Scientist: The target is a bacterial CSD domain-containing protein: MEMREIGIVKWYDSCGGSGYIARKKGEDVYVHQSAVRSGTVGCYLREGVAVEFTLIEDSEGSRAHDVVLIR

The starting antibody Fv, numbered sequentially along each chain, heavy (HC) and light (LC), is: VH: QVQLVQSGAEVKKPGSSVKVSCKASGGSFSKHTIHWVRQAPGQGLEWMGGILPVSGIADYNQRFKGRVTITADESTSTAYMELSSLRSEDTAVYYCARPSGKFYSSWYLPYWGQGTLVTVSS VL: DIVMTQTPLSLSVTPGQPASISCRSSQSLVTSGGLNKLHWYLQKPGQSPQLLIYFASKRASGVPDRFSGSGSGTDFTLKISRVEAEDVGVYYCMQGLDLPLTFGQGTKLEIK

Modelled complex:
Amino acid sequence: MEMREIGIVKWYDSCGGSGYIARKKGEDVYVHQSAVRSGTVGCYLREGVAVEFTLIEDSEGSRAHDVVLIR
Amino acid sequence: QVQLVQSGAEVKKPGSSVKVSCKASGGSFSKHTIHWVRQAPGQGLEWMGGILPVSGIADYNQRFKGRVTITADESTSTAYMELSSLRSEDTAVYYCARPSGKFYSSWYLPYWGQGTLVTVSS
Amino acid sequence: DIVMTQTPLSLSVTPGQPASISCRSSQSLVTSGGLNKLHWYLQKPGQSPQLLIYFASKRASGVPDRFSGSGSGTDFTLKISRVEAEDVGVYYCMQGLDLPLTFGQGTKLEIK
């Protein structure tokens, strides 16, 4: 079962293509531009934007997959 | 291979401030959080806060009521913790610590600095 | 804040005998994905804390297999199957679920 979460982009480097999503509870989630779904180009992510994403957690850390902007 | 080396012990007077450094080597600095944990003599461990160096954004334990400031300097791979308005109960060993992993974000800490004793006495 | 409670606070163990330390949290530490954000550390005399167990049951690099962790939700256990002299120190559980990060009070293990 794919678990989707909503978070707020805490910081994003549009030129470097990576950043972090703050969750309501828990660790910040790494996001790379390659995880952003088409039509939501990574260069448009920025601090304060709400996103929906699949959380992947393991010993390497928490990262986002299939990230989309929420209006 | 990851090493965290802290600045040396300090003796301070009440009301002053202290700034402890934590230099990281043997790994990526910018994308791993650096956490600060203190231990008063004979007491347990208390988390003070942490910073993600690449973002410059820090989180703080509210028990310190704005007395703690955590910063990072990517160019020197060094994190800093400054504690102001020192009191005798701030006498403790201060540790920096860091997670492992490719994607920073886990809050378990395999790497610890050697600790910095800060003694606050009048 | 999530409160972490360890029992016992002190253990005196004959070498070669097992030891068991309990840690309870005031809130569940399991994520929706089933990952328990509970970690164990050992602080040997005069040293920095060292990670033993993470995610309740995974051994950190270099930790002997006589150390094991179990539990889920709010109740967790660290076991040492055969205590050795080098295991002396204070054991702490820590929750990594929510800020502020919080530790148990510590369990001091001594050799009889």

All structures and binding effects here are computed, not measured.

What do HC Val54Phe and Lys102Asn do in the first trial?

Colleague: They are predicted to bind far worse. HC Val54 rests against target Trp11, while HC Lys102 contacts target Glu60 and hydrogen-bonds to it through the backbone. The variant cannot be placed reliably, so neither mutation can be singled out. The starting design remains the incumbent.

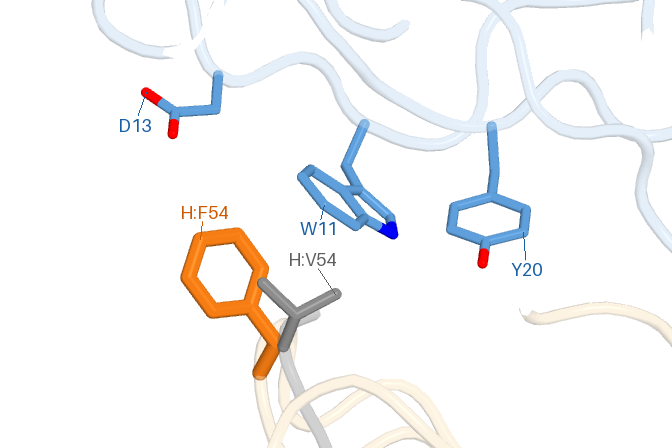
HC Val54Phe near target Trp11, Asp13 and Tyr20, with the old side chain gray, the new one orange and target residues blue. Here and below, any dashes link polar atoms that lie close in one sampled model; the discussion ignores those that don't recur across predictions.

Scientist: What about HC Lys31His?

Colleague: That is a predicted gain, and it becomes the incumbent. In CDR-H1, lysine grazes target Ser18 and Tyr20, and histidine grazes only Tyr20. A ring may suit that aromatic neighbor, but such faint contacts hardly explain the gain.

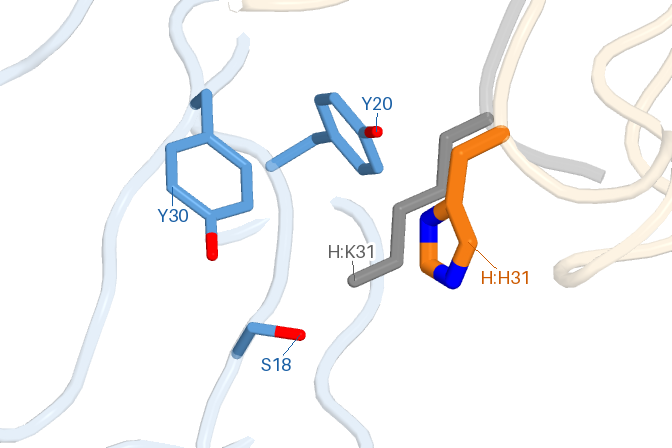
HC Lys31His beside target Ser18, Tyr20 and Tyr30.

Scientist: And HC Tyr104Glu with Ser106Asn, in CDR-H3?

Colleague: The pair is a large predicted loss and is dropped. HC Tyr104 lies against target Tyr20 and Tyr30, and HC Ser106 skims the target's acidic loops. The new arrangement is uncertain, but added negative charge may be unwelcome there.

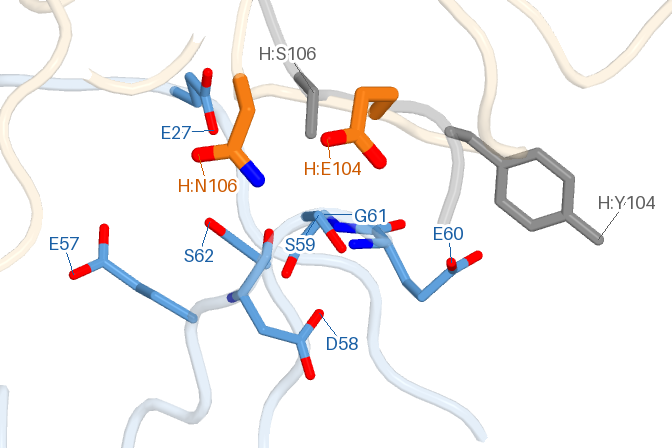
HC Tyr104Glu and Ser106Asn, overlaid on the earlier pose, near target Glu27 and Glu57 through Ser62.

Scientist: How does HC Tyr108Gln fare?

Colleague: Predicted binding is about the same, so the incumbent stays. Glutamine loses tyrosine's hydrogen bond to the backbone of target Ser59. The HC Ser106 backbone gains one to target Glu27, which may compensate.

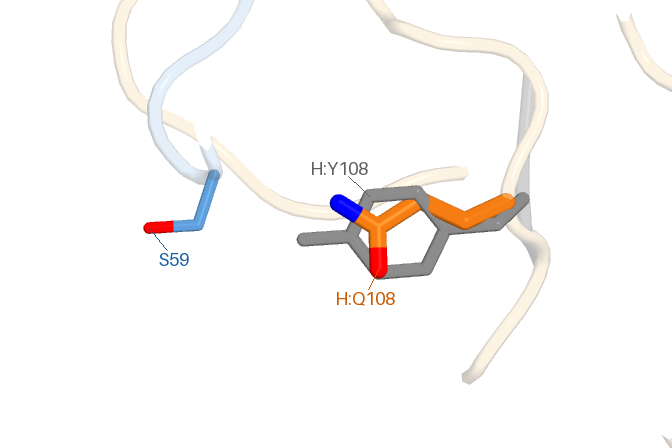
HC Tyr108Gln beside target Ser59.

Scientist: What happens with HC Asp59Ile and Phe103Trp?

Colleague: They are expected to hurt badly, and neither is kept. HC Asp59 forms a salt bridge with target Lys10, and HC Phe103 nestles among target Tyr30, Glu60, Gly61 and Arg63. Lost charge or excess bulk could be responsible, though no dependable structure emerges.

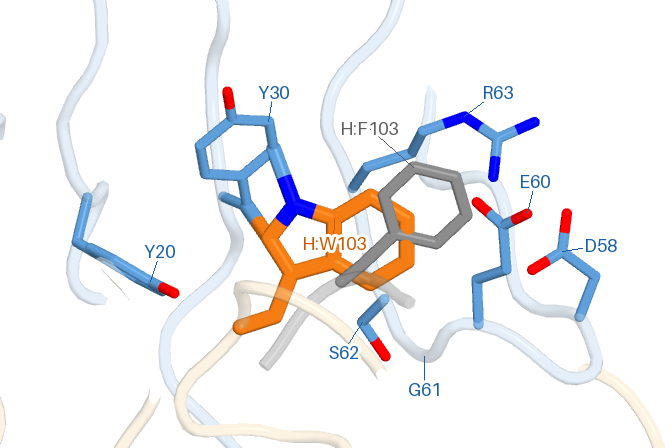
HC Phe103Trp among target Tyr30, Glu60, Gly61 and Arg63.

Scientist: And HC Phe103Tyr with Ser105Thr?

Colleague: This variant is predicted to bind better and becomes the incumbent. HC Tyr103 keeps only target Tyr30 of phenylalanine's partners, losing the backbone hydrogen bond with target Glu60. HC Thr105, like serine, only brushes the target, now including Tyr20. These contacts don't account for the gain.

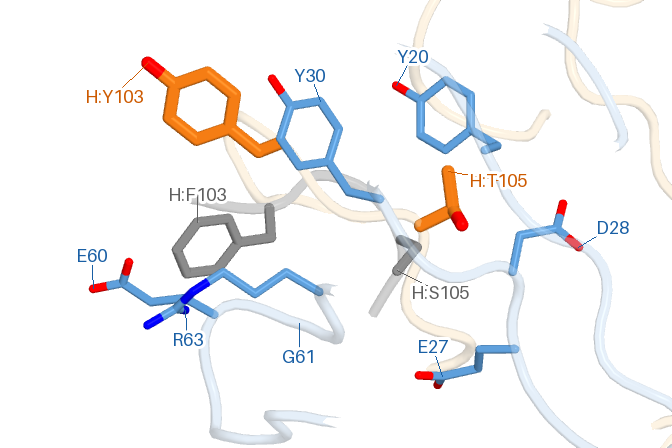
HC Phe103Tyr and Ser105Thr near target Tyr20, Asp28, Tyr30 and Glu60.

Scientist: What of HC Tyr104Asp with LC Lys37Arg?

Colleague: A large predicted loss rules them out. HC Tyr104 now sits against target Glu60 and Gly61, and LC Lys37 forms salt bridges with target Glu27 and Glu57. The variant's placement is unresolved, but aspartate might be repelled by those acids, or arginine might fit the bridges poorly.

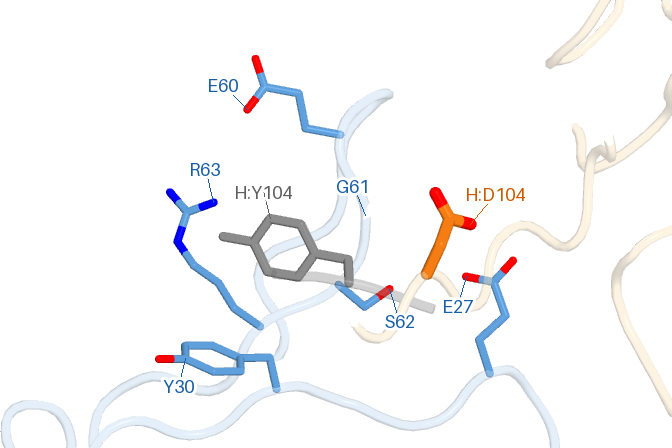
HC Tyr104Asp, overlaid on the earlier pose, near target Glu27, Glu60 and Gly61.

Scientist: How about HC His31Trp with LC Thr31Asn?

Colleague: They are predicted to impair binding, so the incumbent holds. HC His31 now contacts target Trp11 and Tyr20 and hydrogen-bonds to the latter. Tryptophan touches both rings and target Ser18 but lacks that bond. LC Asn31 keeps threonine's hydrogen bond to target Glu57 without its packing. Either loss could matter.

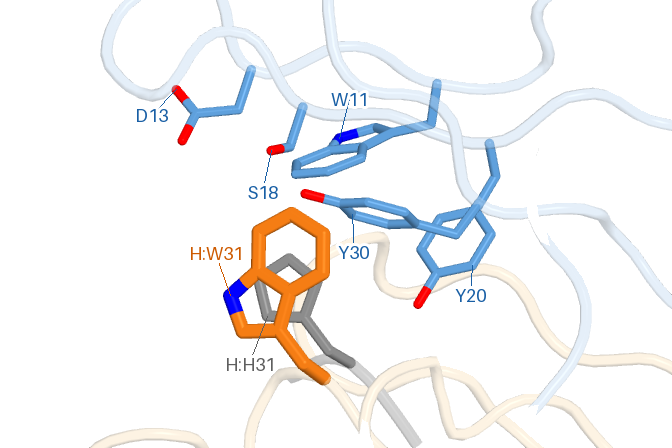
HC His31Trp beside target Trp11, Ser18 and Tyr20.

Scientist: What does HC Val54Trp do alone?

Colleague: It is predicted to bind more weakly, so valine stays. Tryptophan keeps this CDR-H2 position's contact with target Trp11 and adds target Ser18, but HC His31 loses its hold on target Trp11 and Tyr20. The larger ring probably displaces a useful neighbor. HC Asp59 also comes near the like-charged target Asp28.

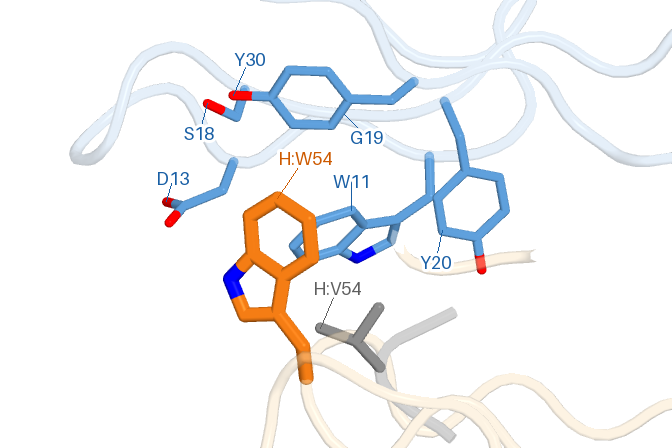
HC Val54Trp near target Trp11, Ser18 and Tyr20.

Scientist: And LC Asp98Trp, in CDR-L3?

Colleague: It is predicted to bind far more weakly and is discarded. Aspartate lies against target Lys25, and the variant has no trustworthy pose. A small acid plausibly suits that lysine better than a bulky, neutral ring.

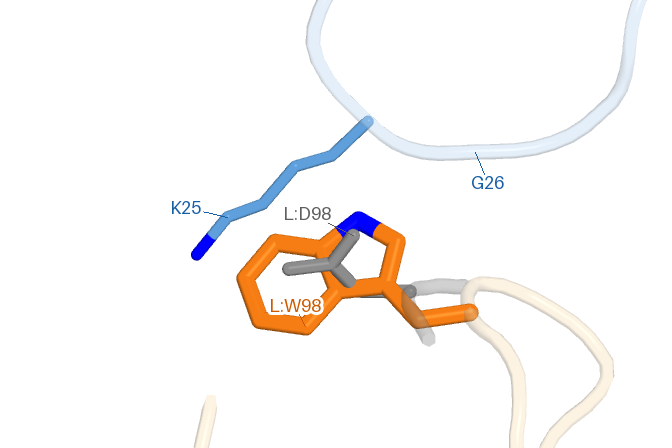
LC Asp98Trp beside target Lys25 and Gly26.

Scientist: What comes of LC Leu35Asn, in CDR-L1?

Colleague: That is expected to hurt, and leucine is retained. Leucine spans target Glu57 and Asp58, whereas asparagine engages only Glu57, adding a hydrogen bond. LC Phe55 also leaves target Ser59, and HC His31 leaves target Trp11. New hydrogen bonds, here and elsewhere, apparently don't repay the lost packing.

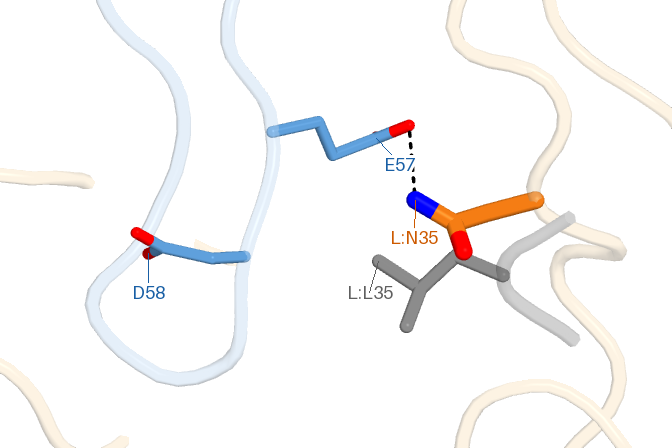
LC Leu35Asn beside target Glu57 and Asp58.

Scientist: How do HC Tyr104Gly and LC Thr31Ser fare?

Colleague: They bring a large predicted gain and enter the incumbent. Glycine gives up tyrosine's contacts with target Glu60 and Gly61, while serine keeps threonine's hydrogen bond to target Glu57 but not its packing. Nearby, HC Thr105 settles against target Tyr20, LC Ser32 hydrogen-bonds to target Glu5, and the LC Gly33 backbone bonds to target Glu57. Smaller residues may let both loops seat better, though neither mutation is isolated.

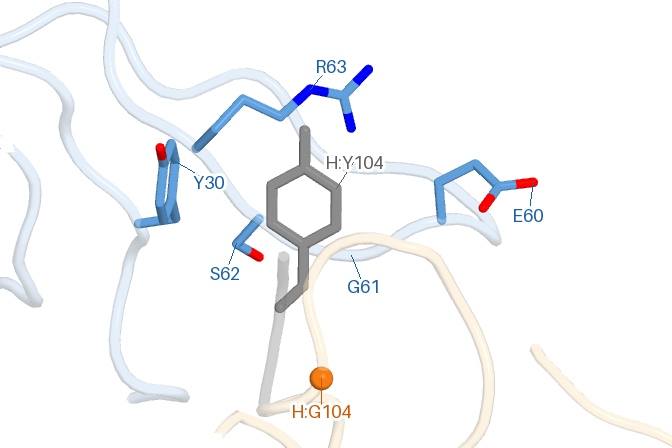
HC Tyr104Gly near target Tyr30 and Glu60 through Arg63.

Scientist: And HC Val54Tyr with Gly101Arg?

Colleague: These are predicted to impair binding severely, leaving the incumbent unchanged. HC Val54 meets target Trp11, and HC Gly101 lightly touches target Ser59 and Glu60. Both replacements add bulk, so crowding is plausible, but there is no reliable structure to confirm it.

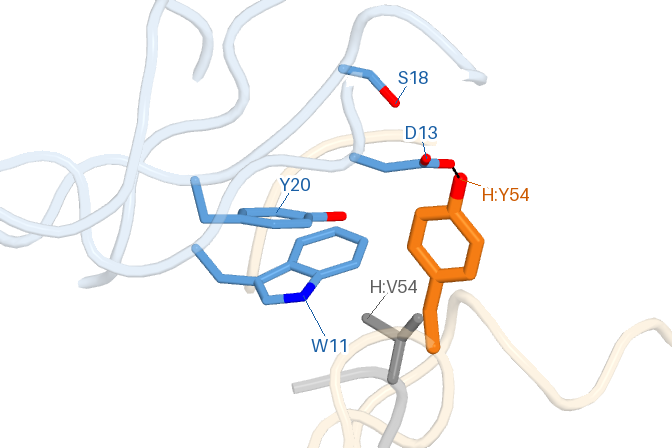
HC Val54Tyr near target Trp11, Ser18 and Tyr20.

Scientist: What about HC Lys102Arg with Trp107Tyr?

Colleague: Predicted binding is essentially unchanged, and the incumbent stands. Arginine preserves the contacts with target Glu60, and tyrosine those with target Gly26 and Glu27. The hydrogen bonds at both positions use the binder's backbone, which may explain why similar side chains serve.

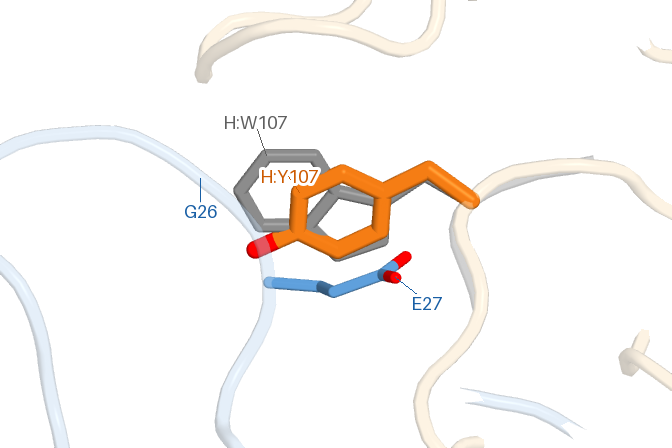
HC Trp107Tyr beside target Gly26 and Glu27.

Scientist: How does HC Val54Met with LC Tyr54Asn compare?

Colleague: It is a predicted loss and is not carried forward. Methionine still meets target Trp11, but HC His31 loses its hydrogen bond to target Tyr20. In the LC framework, asparagine gives up tyrosine's contact with target Ser59. Either mutation could be responsible.

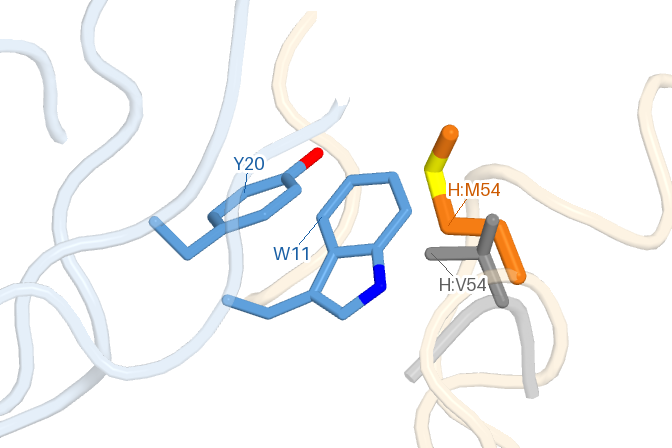
HC Val54Met beside target Trp11 and Tyr20.

Scientist: And HC Tyr103Phe with Thr105Ser?

Colleague: Restoring those starting residues is predicted to bind worse, so the incumbent remains. Both rings now make the same contacts, and both threonine and serine hydrogen-bond to the backbone of target Asp28. Only threonine also presses against target Tyr20 and Asp28, suggesting its methyl group helps, though the mutations are never separated.

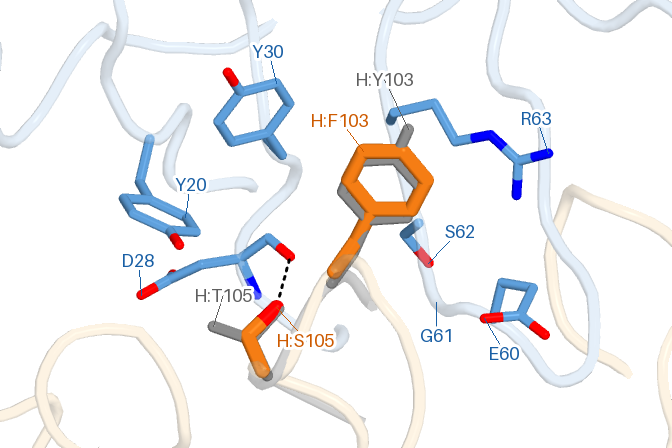
HC Tyr103Phe and Thr105Ser near target Tyr20, Asp28, Tyr30 and Glu60.

Scientist: What do HC Ser55Phe and Trp107Leu do?

Colleague: They are expected to hurt greatly and are set aside. HC Ser55 lies against target Trp11, and HC Trp107 covers target Gly26 and Glu27. The variant's pose is uncertain, but phenylalanine may crowd the first site, or leucine may cover the second poorly.

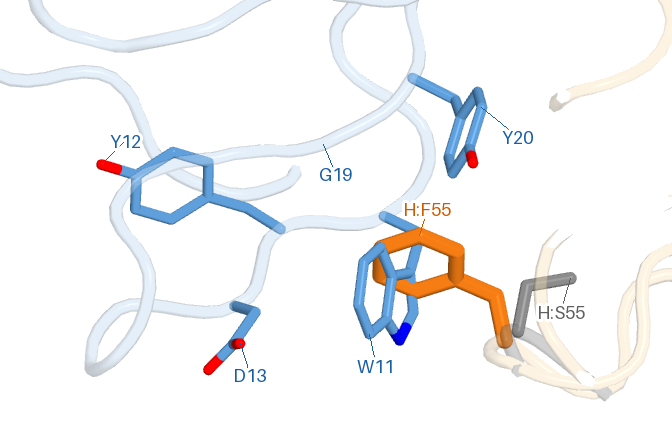
HC Ser55Phe, overlaid on the earlier pose, near target Trp11, Tyr12 and Tyr20.

Scientist: Which design is best overall?

Colleague: The one carrying HC Lys31His, Phe103Tyr, Tyr104Gly and Ser105Thr with LC Thr31Ser, which is predicted to bind far more tightly than the start.

Its sequence is: VH: QVQLVQSGAEVKKPGSSVKVSCKASGGSFSHHTIHWVRQAPGQGLEWMGGILPVSGIADYNQRFKGRVTITADESTSTAYMELSSLRSEDTAVYYCARPSGKYGTSWYLPYWGQGTLVTVSS VL: DIVMTQTPLSLSVTPGQPASISCRSSQSLVSSGGLNKLHWYLQKPGQSPQLLIYFASKRASGVPDRFSGSGSGTDFTLKISRVEAEDVGVYYCMQGLDLPLTFGQGTKLEIK

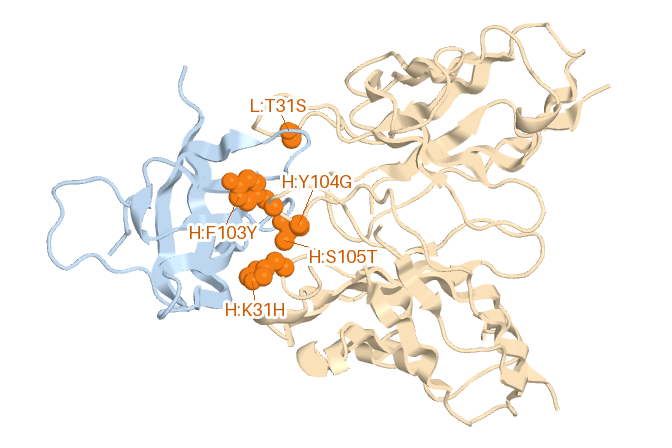
The final complex, with the target pale blue, the binder pale orange and side chains that differ from the start as orange spheres.

Scientist: What does this target want from a binder?

Colleague: At target Trp11 and Tyr20, the predictions favor modestly sized side chains: HC His31 for a hydrogen bond, and HC Leu52, Val54, Ser55 and Thr105 for packing. Along the target's loops, they favor aromatic rings at HC 103 and 107, backbone hydrogen bonds from HC 102, 103 and 107, and glycine at HC 104.

Around target Glu57, the preferred design offers a small hydroxyl at LC Ser31, a hydrophobic surface at LC Leu35 and a positive charge at LC Lys37, which also pairs with target Glu27. It keeps the acidic LC Asp98 beside target Lys25, and the rings of LC Tyr54 and Phe55 against target Ser59.

The clearest things to avoid are tryptophan at HC 54 or LC 98 and asparagine at LC 35. The predictions also disfavor acids at HC 104 and other large residues at HC 54, though that evidence comes only from paired mutations.